Q: A glutamate on one of the target's loops meets an arginine and a glutamine from the binder. Which proteins are these?

A: A bacterial MarR family transcriptional regulator and a helical minibinder. All structures and outcomes here are model predictions, not experimental results.

Q: The target sequence is: MELDNCINYLLSTSQNRVFKHFKSLLSPYNITPAEYGVLNCLINSNLNTPKAIGNTLNLEPSTISGILDKMSKKDLITRQTDNENRRTVLINSTNKAKDLWPTLEKKAYQLNNHYFANLTNEETVVFKKILLKINKTTF

The starting binder, our first parent, is: SSSDESLAGLLRRADQTYVLAQNAGDDDDEIEELEEELEELAREVEEPSEDNEELRRMVLMQIFLQLSFLEKDRQ

Predicted structure:
Amino acid sequence: MELDNCINYLLSTSQNRVFKHFKSLLSPYNITPAEYGVLNCLINSNLNTPKAIGNTLNLEPSTISGILDKMSKKDLITRQTDNENRRTVLINSTNKAKDLWPTLEKKAYQLNNHYFANLTNEETVVFKKILLKINKTTF
Amino acid sequence: SSSDESLAGLLRRADQTYVLAQNAGDDDDEIEELEEELEELAREVEEPSEDNEELRRMVLMQIFLQLSFLEKDRQ
């Protein structure tokens, strides 16, 4: 099988290209793509526990914990222990993060516009649908 | 995944390590540590422990792709 017919190769190289572009758009603000994803969960989806954020981003607990630690050091989030359930940690975005968010969201739209510009609306819908099917396919 | 970690388990660890490296920002020390972790995972994958040679080669290729992408990103 030629590499350009191999799904793993196609997805890996495409993901890397899109990621490098998004990283370049976000780097002036000292934000990584994963940190954007966490802020999206907090601000757009009101998901405020590490478990909920990790599940949404498809990240294991140790991975999301590392990302949150780094975001806390950048003053992008704070942690709060729930007084009624001390085992529960609540994640909040800071004023710094909220002030940045409109700019970061604009960069995400810019990224999408760049890659979807060569697609029709129907192609974009099918593309998203195919990716979601892949994510749900068990092996 | 502890004492007899499968190739699928090793690939999963590599993918999570790669996500952290992709999102380390300009922290070269963190990126280097995570690249070393990927190299260690590749060495674990190279150890002959099962009959599934094709899967082993595919997992190695993925880890080497991840390392190659991280190196190019830093240039």

For predicted binding, is lysine in place of the binder's Ala24 an upgrade or a downgrade?

A: A downgrade. Ala24, on helix 1, only grazes target Lys70, and the variant has no reliable docked structure. Two neighboring positive charges may repel.

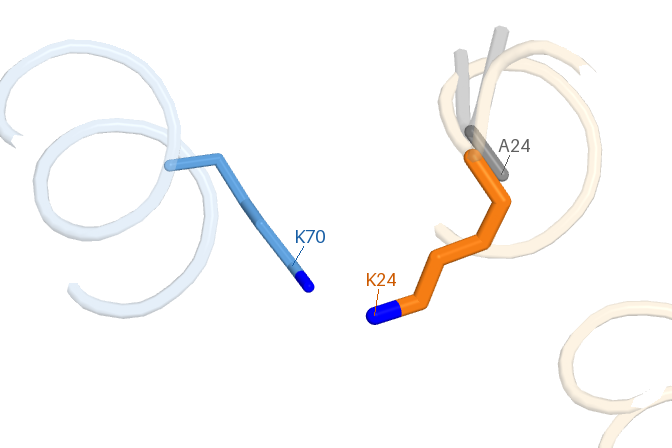
Lysine in place of Ala24 near target Lys70, with the old side chain gray, the new one orange and target residues blue. Here and below, any dashes link polar atoms that lie close in one sampled model; the text goes by what most predictions agree on, which may be fewer bonds.

Q: Does glutamate in place of Gln22 improve predicted binding?

A: No, it stays about the same. Both similarly shaped side chains rest against target Phe19. The parent stands.

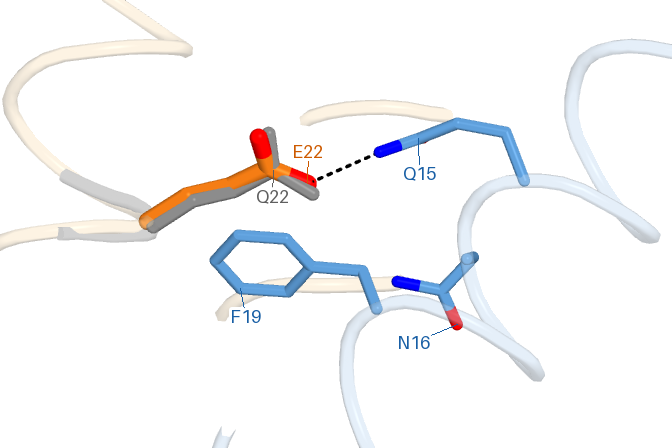
Glutamate in place of Gln22, with target Gln15, Asn16 and Phe19.

Q: Would leucine in place of Phe69, with glutamate in place of Asp73, damage the interface?

A: Yes, predicted binding suffers, and the placement becomes uncertain. On helix 3, Phe69 covers target Ser12, Thr13 and Asn16, while Asp73 touches target Lys20 and pairs with Lys23. Leucine may cover that patch poorly, but either mutation could be responsible.

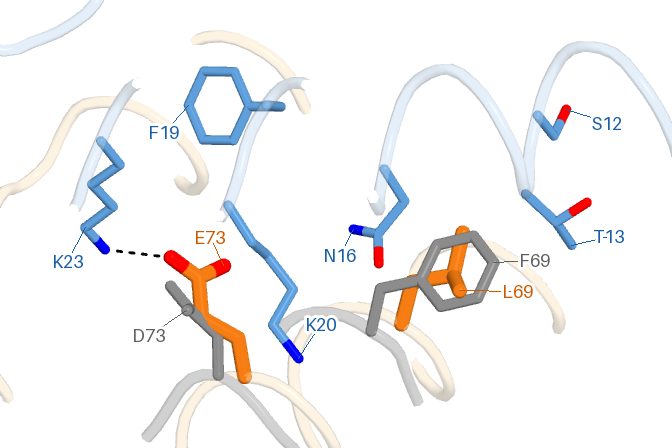
Leucine in place of Phe69 and glutamate in place of Asp73, with target Ser12, Thr13, Asn16, Phe19, Lys20 and Lys23.

Q: Is phenylalanine in place of Val19, with histidine in place of Gln62, an upgrade or a downgrade?

A: Neither; a predicted sideways move, so the parent stays. The ring extends valine's contact with target Leu59 to Ala34 and Ile67. Histidine keeps the hydrogen bond to target Asn8 but drops the one to Ser12. Binder Asn23 gains contact with target Phe19 and loses its bond to Thr32. Gains and losses may cancel.

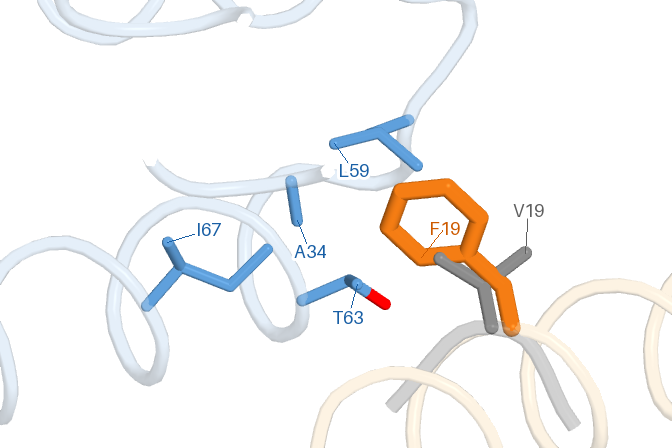
Phenylalanine in place of Val19, with target Ala34, Leu59, Thr63 and Ile67.

Q: Does tyrosine in place of Gln16 make the binder bind better?

A: No, it is predicted to bind worse, with no dependable docking. Gln16, on helix 1, hydrogen-bonds to the target's Glu60 backbone and to Thr63. A bulky ring probably cannot reproduce the amide's geometry.

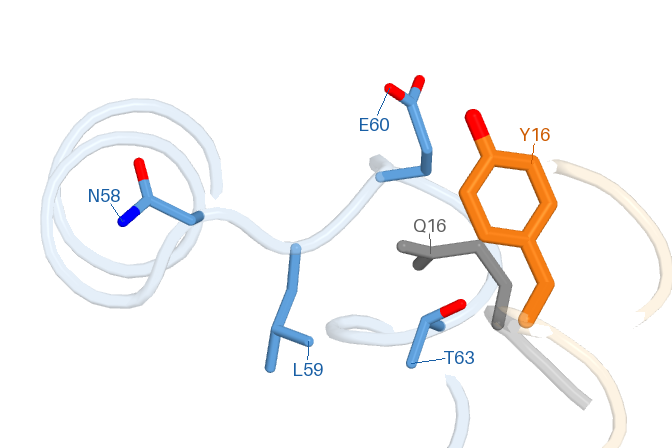
Tyrosine in place of Gln16, with target Asn58, Leu59, Glu60 and Thr63.

Q: Would that tyrosine, plus isoleucine in place of Asn23 and tryptophan in place of Asp73, hurt the interface?

A: Yes, binding likely suffers, and no trustworthy complex emerges. Isoleucine cannot make Asn23's hydrogen bonds to target Thr32 and the Ala34 backbone, and tryptophan cannot form a salt bridge with target Lys23. Tyrosine alone already does harm, so their share is unclear.

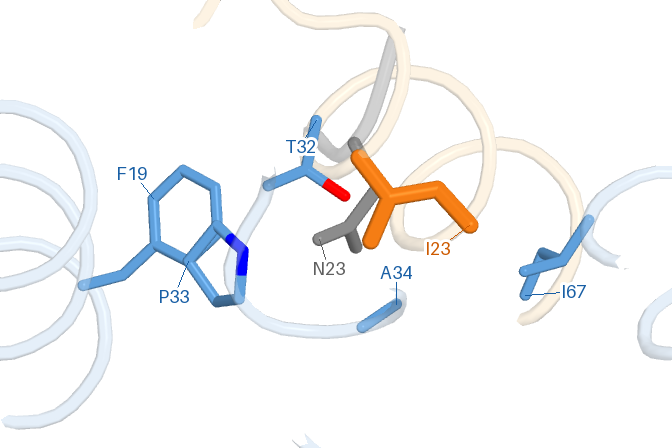
Isoleucine in place of Asn23, laid onto the parent's pose, with target Phe19, Thr32, Pro33, Ala34 and Ile67.

Q: Is lysine in place of Ala8, with glutamate in place of Lys72, an upgrade or a downgrade?

A: A predicted upgrade, and the new parent. Neither old residue makes steady contact. Lys8 lies against the target's terminal Phe139 and hydrogen-bonds to its backbone. Glu72 bonds to target Asn16 and pairs with Lys20, putting an opposite charge where there was a like one. Either or both could explain the gain.

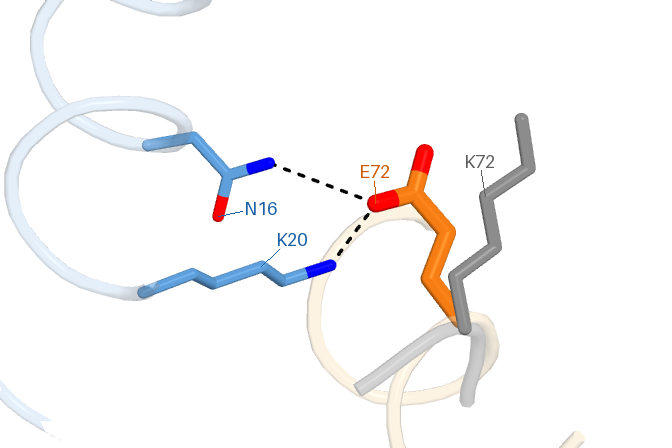
Glutamate in place of Lys72, with target Asn16 and Lys20.

Q: Do arginine in place of Lys8, phenylalanine in place of Gln16 and lysine in place of Asn23 strengthen binding?

A: No, predicted binding is far worse, and the docking is unreliable. The step disturbs three hydrogen-bonding sites, at target Phe139, Glu60 with Thr63, and Thr32 with Ala34. Losing both amides is a plausible cause.

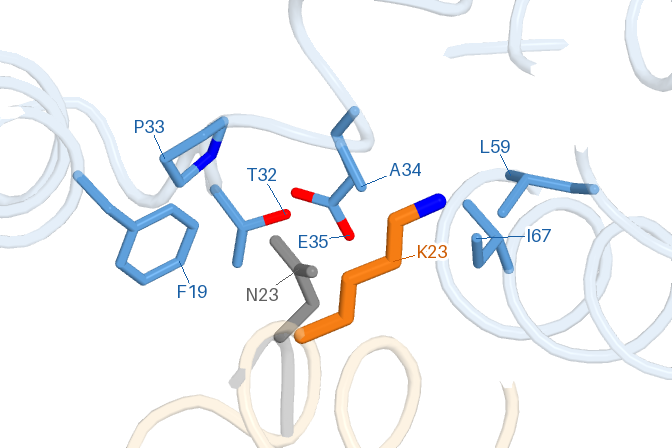
Lysine in place of Asn23, laid onto the parent's pose, with target Phe19, Thr32, Pro33, Ala34, Glu35, Leu59 and Ile67.

Q: Would asparagine in place of Gln16, arginine in place of Gln22 and arginine in place of Leu34 damage the interface?

A: No, predicted binding benefits greatly, and this becomes the parent. The shorter amide keeps the bonds to target Glu60 and Thr63, though it no longer touches Leu59. Arg22 still rests on target Phe19 and adds a hydrogen bond to target Asn16. Position 34, on helix 2, has no steady contact before or after. Binder Leu55 now reaches target Phe139, while binder Asn23 loses its bond to target Ala34. No single mutation can take the credit.

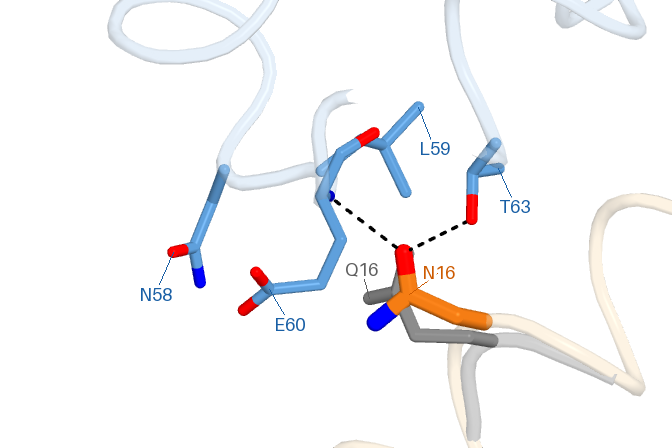
Asparagine in place of Gln16, with target Asn58, Leu59, Glu60 and Thr63.

Q: Is lysine in place of Glu30, with leucine in place of Phe69, an upgrade or a downgrade?

A: A large predicted downgrade, without a credible bound structure. Glu30, on helix 2, forms a salt bridge with target Lys70, so reversing its charge probably brings repulsion. The ring over target Ser12, Thr13 and Asn16 goes too.

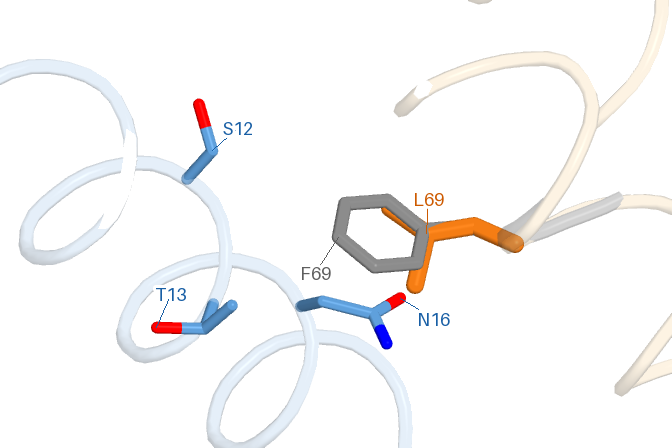
Leucine in place of Phe69, laid onto the parent's pose, with target Ser12, Thr13 and Asn16.

Q: Do asparagine in place of Val19, leucine in place of Phe69 and aspartate in place of Glu72 improve binding?

A: No, it is predicted to be far worse, with the placement in doubt. A polar group replaces the valine beside target Leu59, the ring is removed again, and aspartate may be too short for target Asn16 and Lys20.

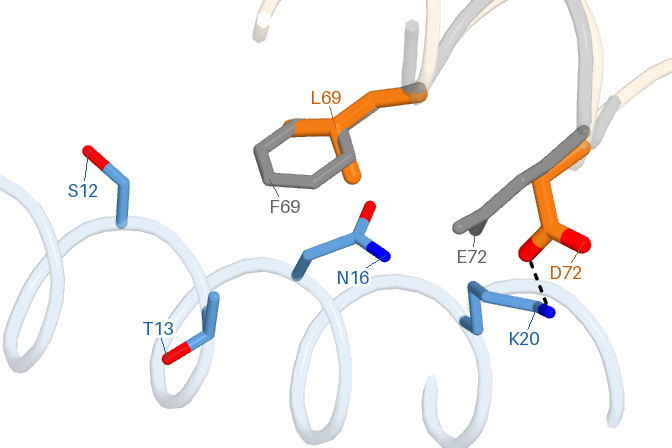
Leucine in place of Phe69 and aspartate in place of Glu72, with target Ser12, Thr13, Asn16 and Lys20.

Q: Would arginine in place of Glu30, with aspartate in place of Glu72, harm the interface?

A: Yes, predicted binding suffers badly, and no convincing complex forms. Phe69 remains, but the salt bridges to target Lys70 and Lys20 are both at risk, one from reversed charge and one from shorter reach.

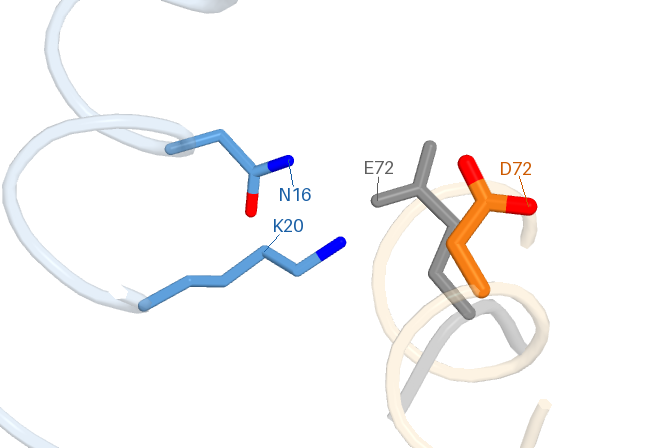
Aspartate in place of Glu72, with target Asn16 and Lys20.

Q: Is arginine in place of Lys8, by itself, an upgrade or a downgrade?

A: A predicted downgrade. Arginine keeps both the packing and the backbone bond at target Phe139, so the contacts do not explain it.

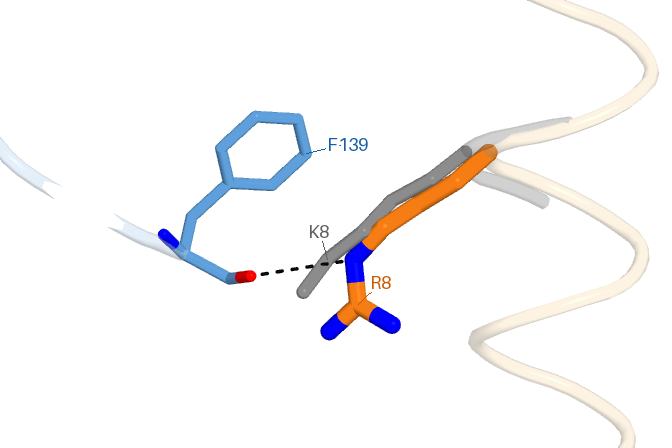
Arginine in place of Lys8, with target Phe139.

Q: Do isoleucine in place of Val19, alanine in place of Met58 and methionine in place of Leu65 help binding?

A: No, predicted binding falls sharply. Isoleucine adds target Thr63 to Leu59, and Met65 settles on target Ser12, which leucine only brushed. Alanine gives up Met58's light touch on target Asn8 and Phe139. Binder Leu20, Asn23 and Asp27 gain contacts with target Gly66, Ala34 and Lys70, respectively. However, binder Lys8 and Asn16 lose their bonds to the target backbone, and Leu55 leaves Phe139. Those anchors may matter more than the additions.

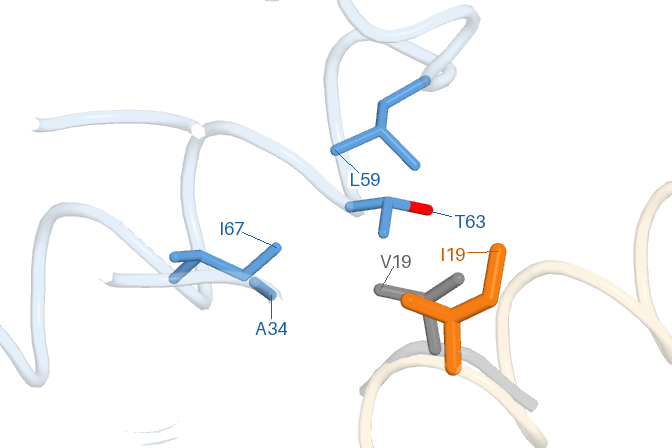
Isoleucine in place of Val19, with target Ala34, Leu59, Thr63 and Ile67.

Q: Would phenylalanine in place of Asn23 damage the interface?

A: Yes, severely in the prediction, leaving no reliable docking. The ring cannot replace the hydrogen bond to target Thr32 and may crowd the site.

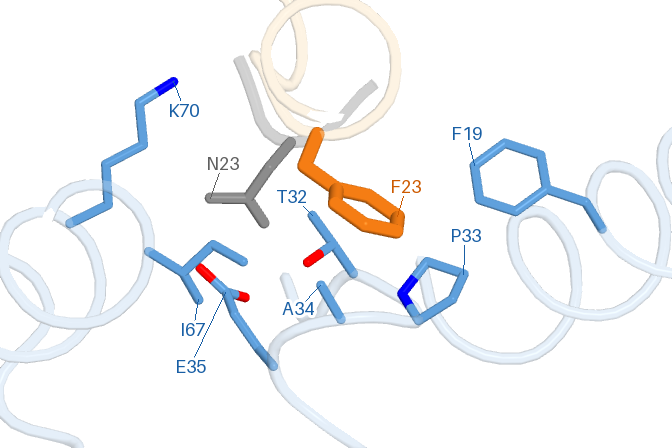
Phenylalanine in place of Asn23, with target Phe19, Thr32, Pro33, Ala34, Glu35, Ile67 and Lys70.

Q: Is threonine in place of Gln62 an upgrade or a downgrade?

A: A predicted upgrade, and it is kept. Threonine retains the hydrogen bond to target Asn8 and loses the one to Ser12. The contacts do not explain the gain, though a compact side chain may fit more easily.

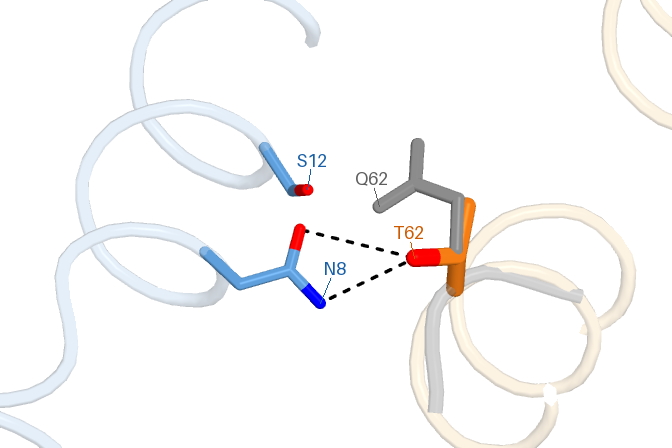
Threonine in place of Gln62, with target Asn8 and Ser12.

Q: Which design is best overall?

A: The one carrying Lys8, Asn16, Arg22, Arg34, Thr62 and Glu72. It has a confidently modelled interface and far better predicted binding than the start.

Its sequence is: SSSDESLKGLLRRADNTYVLARNAGDDDDEIEEREEELEELAREVEEPSEDNEELRRMVLMTIFLQLSFLEEDRQ

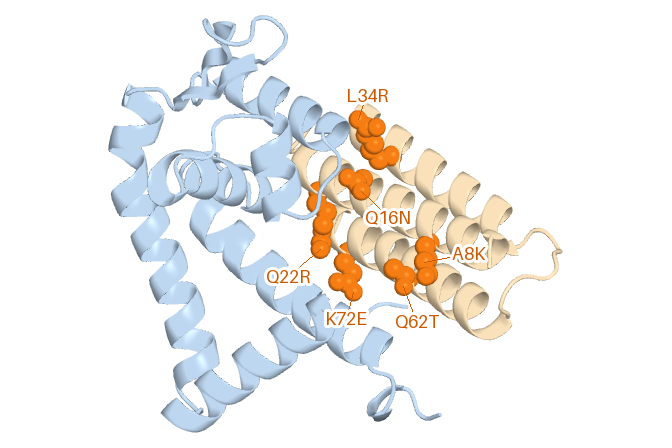
The final complex, with the target pale blue, the binder pale orange and side chains that differ from the start as orange spheres.

Q: What does this target want from a binder?

A: On helix 1, the predictions favor amides at 16 and 23, bonding to target Glu60, Thr63 and Thr32, and lysine over arginine at 8, against target Phe139. The best design also pairs Arg12 with target Glu60, sets nonpolar Val19 and Leu20 against target Leu59 and Thr63, and lays Arg22 on target Phe19.

Elsewhere they favor glutamates at 30 and 72, facing target Lys70 and Lys20, and threonine at 62, bonding to target Asn8. Phe69 covers target Ser12, Thr13 and Asn16, Leu55 meets target Phe139, and Met61 meets target Cys6 and Tyr9.

They argue against aromatic rings at 16 or 23 and positive charge near target Lys70. Shortening Phe69 or Glu72 also looks unfavorable, although those mutations, like the charge reversals at 30, appear only in combination.